# A nanobody against an ATP-dependent zinc protease from Hahellaceae

Target protease: MKGLVGWREWVGLPDLGIRYLKAKIDTGAKTCSLHAMHIKIVEQDGMRYARFHTSPVQGRSHALVLCQAPLVDVRDVTNSGGQTETRYVIHTHMRFRDHSFDCEMTLTERGDMAFQMLVGRNALRNRFIVDSGGSFLQGKPPQIIPVPKSARKPAKPKTVRKTVPKQADSD

Starting nanobody, numbered sequentially like the target: EVQLVESGGGLVQAGGSLGLSCSASGLTFSFMAMGWYRQAPGKQREFVARIYNDGSTEYADTVKGRFTISRDNAKNTVYLQMNSLKPEDTAVYYCSSSQGSRVHYWGQGTLVTVSS

The predicted pose of the binder on its target:
């Protein structure tokens, strides 16, 4: 039923091209967050996306990963000092070793040098119990099953029939 | 305009192998999870396989160990290698493109017929 997480875990973000990164489990946060840079809005076929950079390897590298995810919400928020920040909320897959689910995540331009990602209650509720003394209790997200080298090119077909798909539900 | 174009379908004997490919245009392929679904005549469309941006994969239980999904981002192409084919694998196979859990685009489909 509910999985067990420590105060920090390895989390996969497969739709962002990130096999895993270190995340802090934060029961005080309502919504997950990810540090992001160079955030812009992209439209394609009437749908909006956030395109941004993030650094999944903390502290040692300036290697940035270019990511794109469906944009759920964007708004400007003015802080008490009169400064306006743009708040971007994305929708993406979140993967632990034994659990994978869609979740909303806020992109934040203010970095936490210890953790690029926080896991909030929107991910934890009804899924996990937190052991505040534990670390990495879920282990690393599942290993990618390697594509066999022999599967690089498909076999050639002899006959091709074209059919229009029947109506189907979207996932 | 986004297009997903499948190829490689055809008639194959049971126990045989067949490779499908799907070329994508009009989208930024490297940001999309790519997948395959299939639909036999008169049946509901069902999931077959998916490959994410990080290279991780998912398979339906009915095809695990027999089918392999792969992608080539430089060619904007996703592949499905189907081995040990059974008559029950007969269906129209559709390429799909998604972000998050939602399939955004579908291909036109390619027919695979597996004869006993």
């Amino acid at each position: 039923m509910k999985g067990l997480v420590g105060w920090r875990e390895w989390v996969g973000l497969p739709d962002l091209g990130i096999r895993y990164l270190k995340a802090k489990i934060d029961t005080g946060a309502k919504t997950c967050s990810l540090h992001a840079m160079h955030i812009k809005i992209v439209e394609q076929d009437g749908m909006r996306y956030a395109r941004f950079h993030t650094s999944p390897v903390q502290g040692r590298s300036h290697a940035l990963v270019l990511c794109q995810a469906p944009l759920v919400d964007v708004r400007d928020v003015t802080n008490s000092g009169g400064q306006t920040e743009t708040r971007y909320v994305i929708h993406t897959h979140m993967r632990f070793r034994d659990h994978s689910f869609d979740c909303e995540m806020t992109l934040t331009e203010r970095g936490d040098m210890a953790f690029q990602m926080l896991v909030g209650r929107n991910a934890l509720r009804n899924r996990f119990i937190v052991d505040s003394g534990g670390s990495f209790l879920q282990g690393k997200p599942p290993q990618i099953i390697p594509v066999p080298k022999s599967a690089r090119k498909p076999a050639k077909p002899k006959t091709v029939r074209k059919t229009v798909p029947k109506q189907a539900d979207s996932d | 305009e986004v297009q997903l174009v499948e190829s490689g379908g055809g008639l194959v004997q049971a126990g045989g192998s067949l490779g499908l490919s799907c070329s994508a245009s009009g989208l930024t392929f490297s940001f999309m999870a790519m997948g395959w679904y299939r639909q036999a005549p008169g049946k509901q469309r069902e999931f077959v396989a998916r490959i994410y941006n990080d290279g991780s994969t998912e398979y339906a239980d009915t095809v695990k160990g027999r089918f392999t999904i792969s992608r080539d981002n430089a060619k904007n192409t996703v592949y499905l290698q189907m081995n040990s084919l059974k008559p029950e694998d007969t269906a129209v196979y559709y390429c799909s493109s998604s972000q998050g859990s939602r399939v955004h685009y579908w291909g036109q489909g390619t027919l695979v017929t597996v004869s006993s």

All structures and binding effects described here were computed, and none was measured.

## CDR3 and the target's strands

The first mutant combined Gln99→His and His104→Tyr in the binder's CDR3 and was predicted to stabilize the complex. His99 lay against the target's Tyr49 and Pro70, as glutamine had. Tyr104 kept the contact with the target's Met47 but gave up a hydrogen bond to Tyr49. The new rings may have fitted these largely nonpolar neighbors better, although the binder also moved and neither substitution could be credited alone. This mutant became the reference, the design on which later mutants were built and against which they were judged.

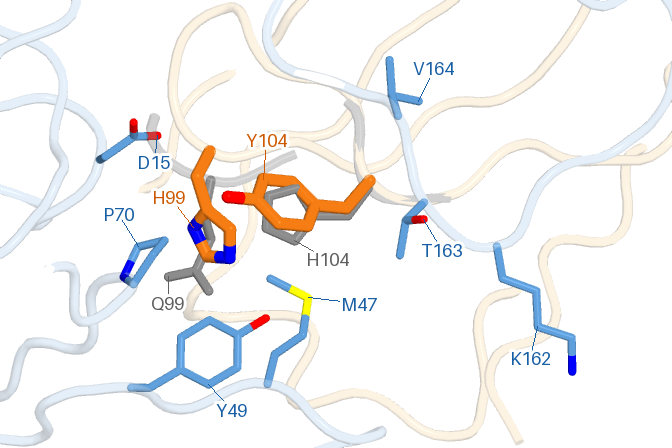
Gln99→His and His104→Tyr near the target's Met47, Tyr49 and Pro70, with old side chains in gray, new ones in orange and target residues in blue. Here and below, any dashes link polar atoms that lie close in one sampled model; the description keeps to bonds found in a majority of the models.

## CDR2 and the target's Pro14 region

Thr28→Leu in CDR1, Tyr52→Phe in CDR2 and Arg102→Lys in CDR3 together performed about as well as the reference in silico and were not retained. Leu28 lacked threonine's hydrogen bond to the target's Gln44, and Lys102 only grazed the target's His91, where arginine had rested. Phe52 preserved the contacts with the target's Pro14, Asp15 and His93 and added Arg95, suggesting that the ring mattered more than its hydroxyl.

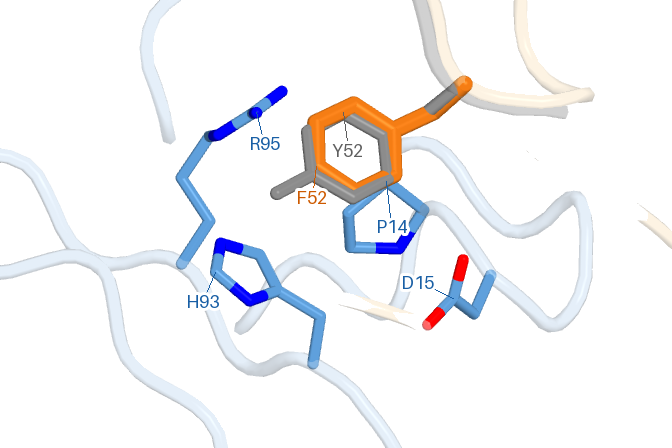
Tyr52→Phe beside the target's Pro14, Asp15, His93 and Arg95.

With Asn53→Val alone, the next mutant outperformed the reference in silico and replaced it. Asparagine had hydrogen-bonded to the backbone of the target's Asp15. Valine gave up that bond, kept the main-chain bond to the target's Pro14 and settled against Asp15 and Gly17. A compact nonpolar group is cheaper to strip of water than an amide, which may have outweighed the lost bond.

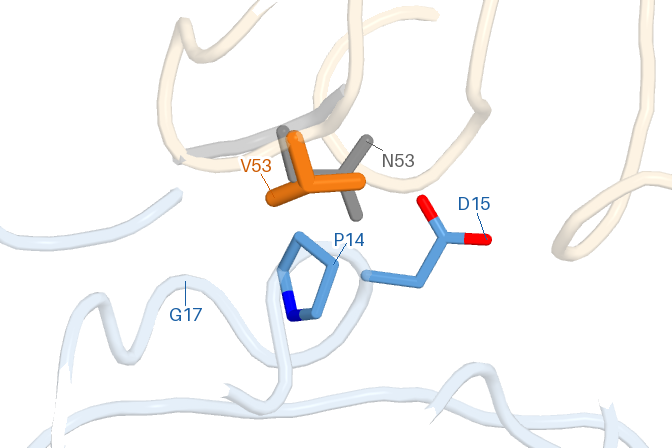
Asn53→Val with the target's Pro14, Asp15 and Gly17.

Combining Asp54→Glu, Glu58→Gln and Tyr104→Lys was predicted to destabilize the complex severely. The longer Glu54 reached the target's Ile18 and formed a salt bridge with Arg95, while position 58 had no persistent partner before or after. Lys104, however, scarcely met the target's Met47, and the binder's Tyr52 left the target's Asp15. Exchanging a ring for a charge beside methionine was one plausible cost. The reference stood.

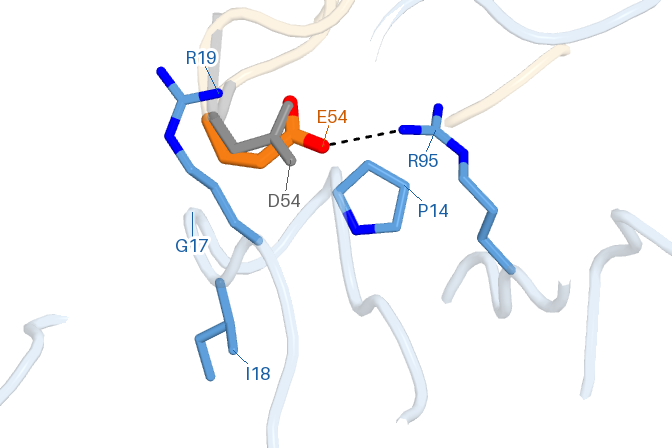
Asp54→Glu among the target's Pro14, Gly17, Ile18, Arg19 and Arg95.

## CDR1 and its neighboring loops

A mutant carrying Phe31→Leu, Ala33→His and Ser101→Lys greatly underperformed in silico and was discarded. Leu31 retained the target's Leu66, Cys67 and Gln68 but lost Arg51. His33 hydrogen-bonded to the target's Asp15, which alanine had only brushed. Lys101 merely leaned on the target's Asp102, forfeiting the hydrogen bonds made by serine's backbone and side chain, and the binder's Tyr52 lost the target's His93. Those lost bonds, or the bulk of histidine, may have been responsible.

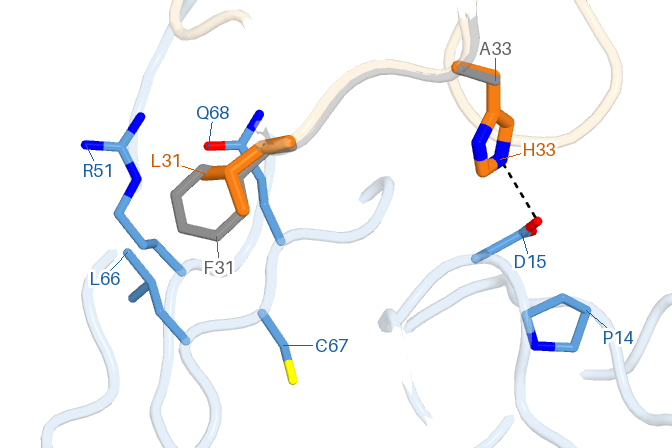
Phe31→Leu and Ala33→His with the target's Asp15, Arg51, Leu66, Cys67 and Gln68.

Phe31→Ile, Val53→Asn and Glu58→Asp were together predicted to destabilize the complex, and none was kept. Ile31 abandoned phenylalanine's site around the target's Leu66 for Tyr49. Asn53 regained its bond to the backbone of the target's Asp15, but binder residues 53 and 54 both lost their main-chain bonds to Pro14. A new salt bridge from Asp58 to the target's Arg95 apparently could not compensate.

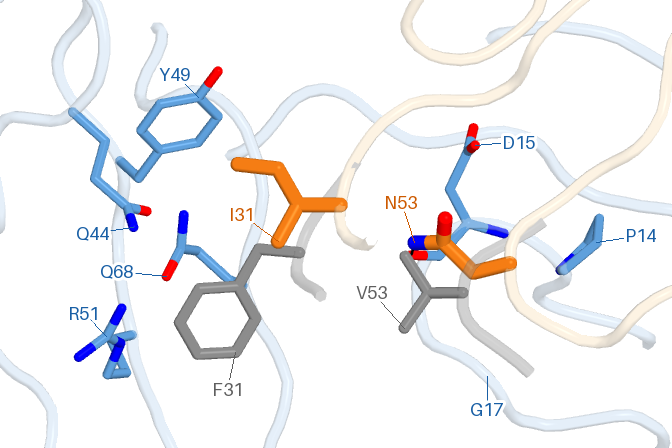
Phe31→Ile and Val53→Asn with the target's Pro14, Asp15, Tyr49, Arg51 and Gln68.

Pairing Ser30→Asn with Gly100→Leu produced a mutant that underperformed by a wide margin in silico, leaving the reference unchanged. Neither residue at position 30 engaged the target consistently. Leu100 met the target's His91, Thr92, His93 and Asp102, but glycine's backbone bond to Asp15 disappeared, as did the bonds from the binder's Ser101 to Asp102. Although the binder's Gly26 gained a bond to the target's Gln44, the added side chain seemed to have displaced CDR3 from its polar anchors.

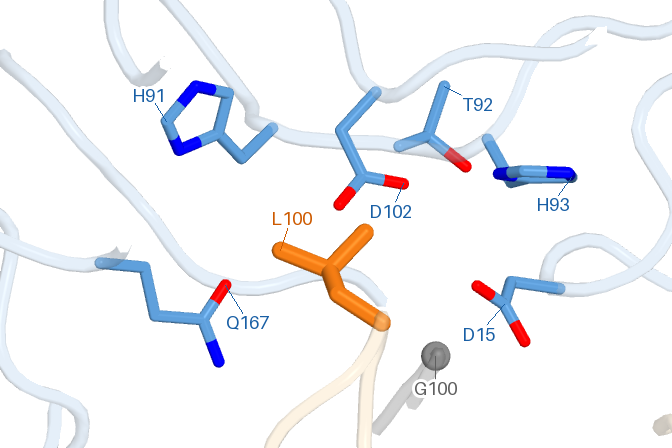
Gly100→Leu near the target's Asp15, His91, Thr92, His93 and Asp102.

## The loops around the target's Asp15

Substantial destabilization was predicted for Phe31→Ile, Tyr52→Met and Asp54→Pro in combination. The mutant, which was dropped, could not be placed reliably on the target, so its contacts were unknown. It lacked the rings that had covered the target's Leu66 and Pro14 regions. Proline also has no backbone NH and might have disrupted the pairing of binder residue 54 with the target's Pro14.

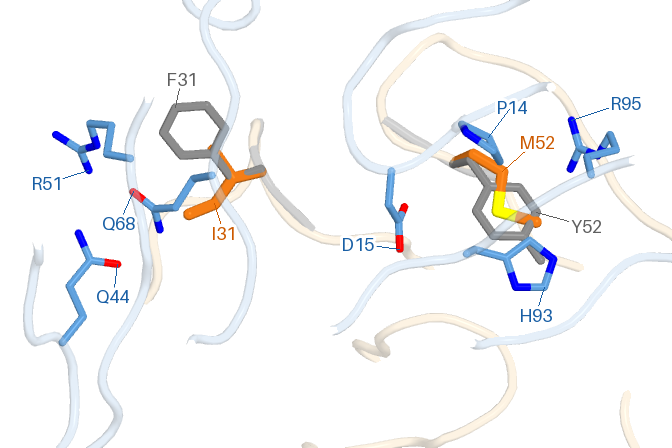
Phe31→Ile and Tyr52→Met superimposed on the reference pose, with the target's Pro14, Asp15, Arg51, Gln68 and His93.

The mutant with Tyr52→Asn and Gly100→Ala also fell far short of the reference in silico and was set aside. Its binding geometry was uncertain. Both original residues had contacted the target's Asp15, so losing the ring or crowding the glycine site could have been to blame.

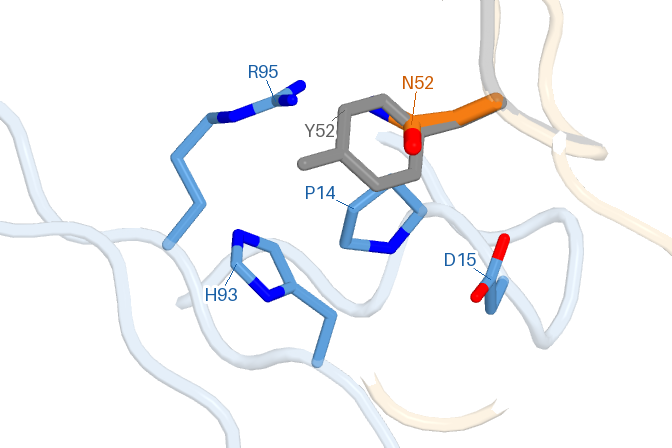
Tyr52→Asn superimposed on the reference pose, with the target's Pro14, Asp15, His93 and Arg95.

On its own, His99→Asn was predicted to destabilize the complex greatly, so histidine stayed. It had rested against the target's Pro70, whereas the mutant yielded no dependable arrangement. Given the earlier result with glutamine, an amide seemed a poor substitute for a flat ring beside this proline, though no contacts were available to confirm that.

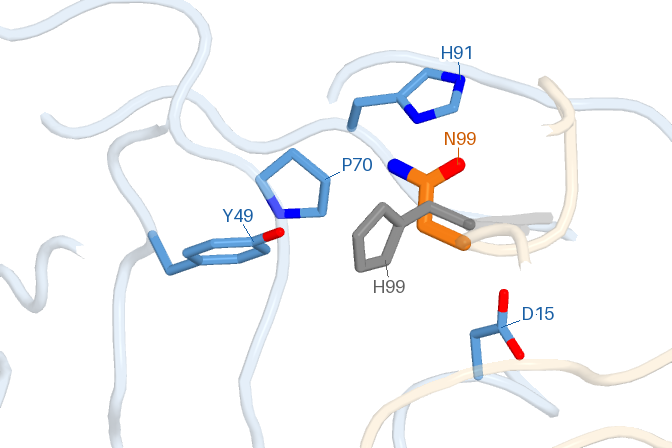
His99→Asn superimposed on the reference pose, with the target's Asp15, Tyr49, Pro70 and His91.

Val53→Pro with Gly100→Ala underperformed heavily in silico and was not carried forward. The binder adopted another orientation, with Pro53 against the target's Met47 and Ala100 just reaching it. The original backbone bonds to the target's Pro14 and Asp15 were gone, perhaps because the altered loops could no longer present them.

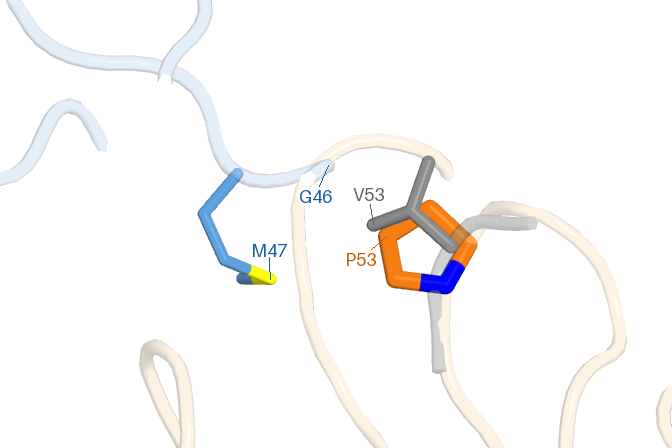
Val53→Pro near the target's Gly46 and Met47.

For Phe31→Thr with Tyr52→Thr, the prediction was again a large destabilization, and the reference remained. No trustworthy placement emerged. Short, polar threonines probably could not cover the surfaces that the rings had occupied around the target's Leu66 and Pro14.

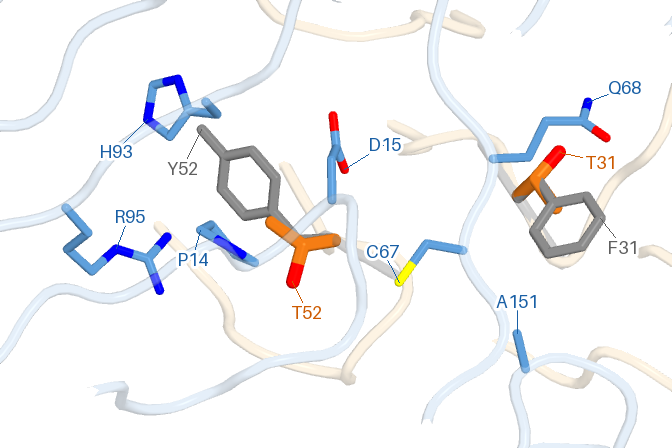
Phe31→Thr and Tyr52→Thr superimposed on the reference pose, with the target's Pro14, Asp15, Cys67, Gln68 and His93.

Ala33→Pro left the predicted stability essentially unchanged and was not adopted. Proline sat more fully against the target's Asp15, but offered the carboxylate no hydrogen bond. As the binder adjusted, its Val2 bonded to the target's Asp45, and its Leu27 and Tyr105 engaged Gln44, all without a net benefit.

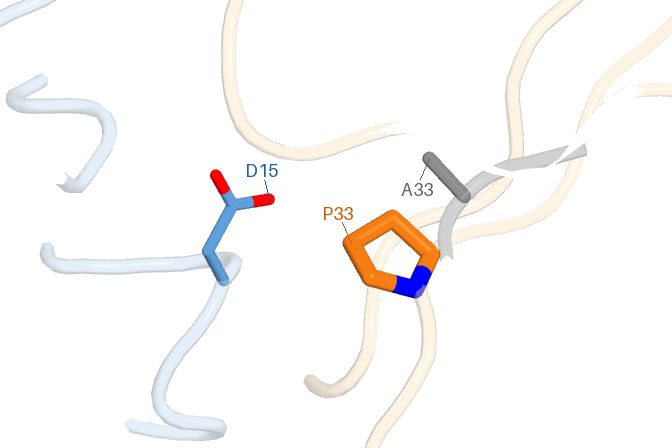
Ala33→Pro beside the target's Asp15.

## CDR1 and the target's Arg51 region

Ser30→Gly, Phe31→Leu and Ala33→Ser were jointly predicted to stabilize the complex, and this mutant became the reference. Gly30, like serine, had no lasting partner. Leu31 held the target's Arg51, Leu66 and Gln68 while releasing Cys67, and Ser33 hydrogen-bonded to Asp15. The binder's Leu27 also gained contact with the target's Gln44, and its Thr28 bonded to Arg51. A small donor and a more flexible loop may have improved the fit, but the contributions were inseparable. Leu31 had also appeared in a much poorer mutant, so its companions evidently mattered.

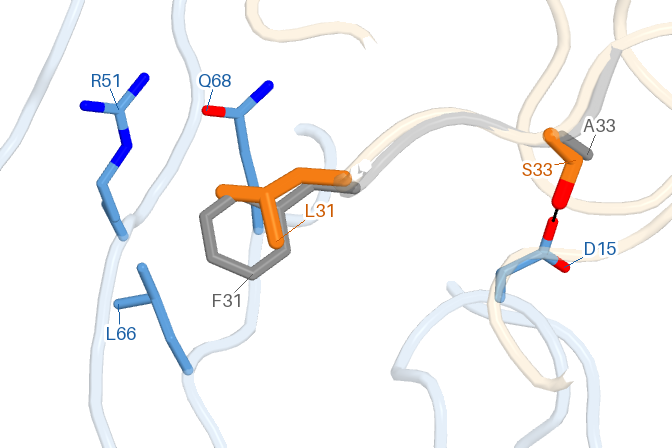
Phe31→Leu and Ala33→Ser with the target's Asp15, Arg51, Leu66 and Gln68.

Thr28→Ile roughly matched the reference in silico and was not kept. Threonine had bonded to the target's Gln44 through its backbone and to Arg51 through its side chain, whereas isoleucine only skimmed Arg51. The binder's Leu27 lost the target's Gln44, but new bonds from the binder's Gly26 to Gln44 and Tyr105 to Asp45 may have offset these losses.

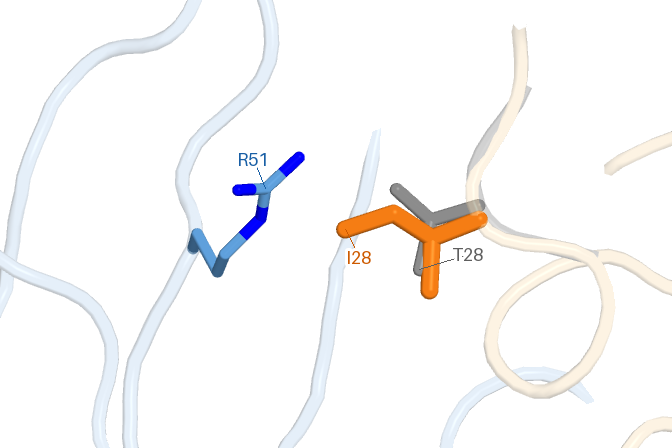
Thr28→Ile beside the target's Arg51.

## The interface as a whole

The best design carried Ser30→Gly, Phe31→Leu, Ala33→Ser, Asn53→Val, Gln99→His and His104→Tyr. It far outperformed the starting nanobody in silico, with a confidently modelled interface.

Final nanobody: EVQLVESGGGLVQAGGSLGLSCSASGLTFGLMSMGWYRQAPGKQREFVARIYVDGSTEYADTVKGRFTISRDNAKNTVYLQMNSLKPEDTAVYYCSSSHGSRVYYWGQGTLVTVSS

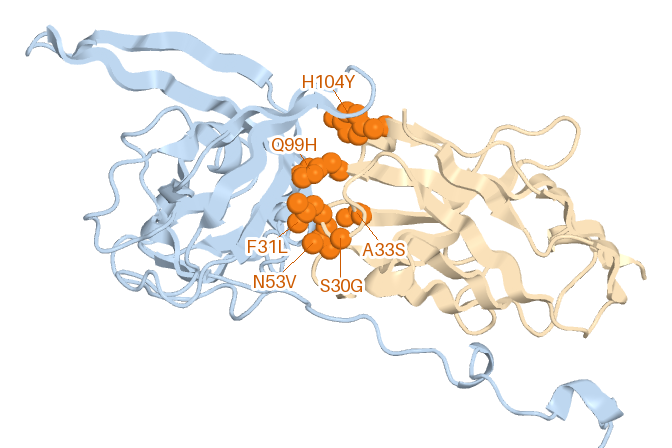
The final complex, with the target in pale blue, the binder in pale orange and the side chains that differ from the start as orange spheres.

The predictions favored a binder that surrounded the target's Pro14 and Asp15 with an aromatic ring at position 52, compact nonpolar valine at 53, a small hydrogen-bond donor at 33 and glycine at 100. Backbone bonds from binder residues 53, 54 and 100 anchored this region. Elsewhere, the preferred partners were His99 for the target's Pro70 and Thr92, Tyr104 for Met47, leucine or phenylalanine at 31 for Leu66, Ser101 for Asp102, and Ser56 and Glu58 for Arg95. Only Val53 and His99 were supported by single substitutions, while position 28 tolerated change.

The predictions disfavored asparagine at binder positions 53 and 99. They also disfavored combinations that removed the ring at 52, added a side chain at 100, or placed isoleucine or threonine at 31, proline at 53 or 54, or lysine at 101 or 104. Extra salt bridges or nonpolar contacts did not rescue mutants that had lost their backbone anchors.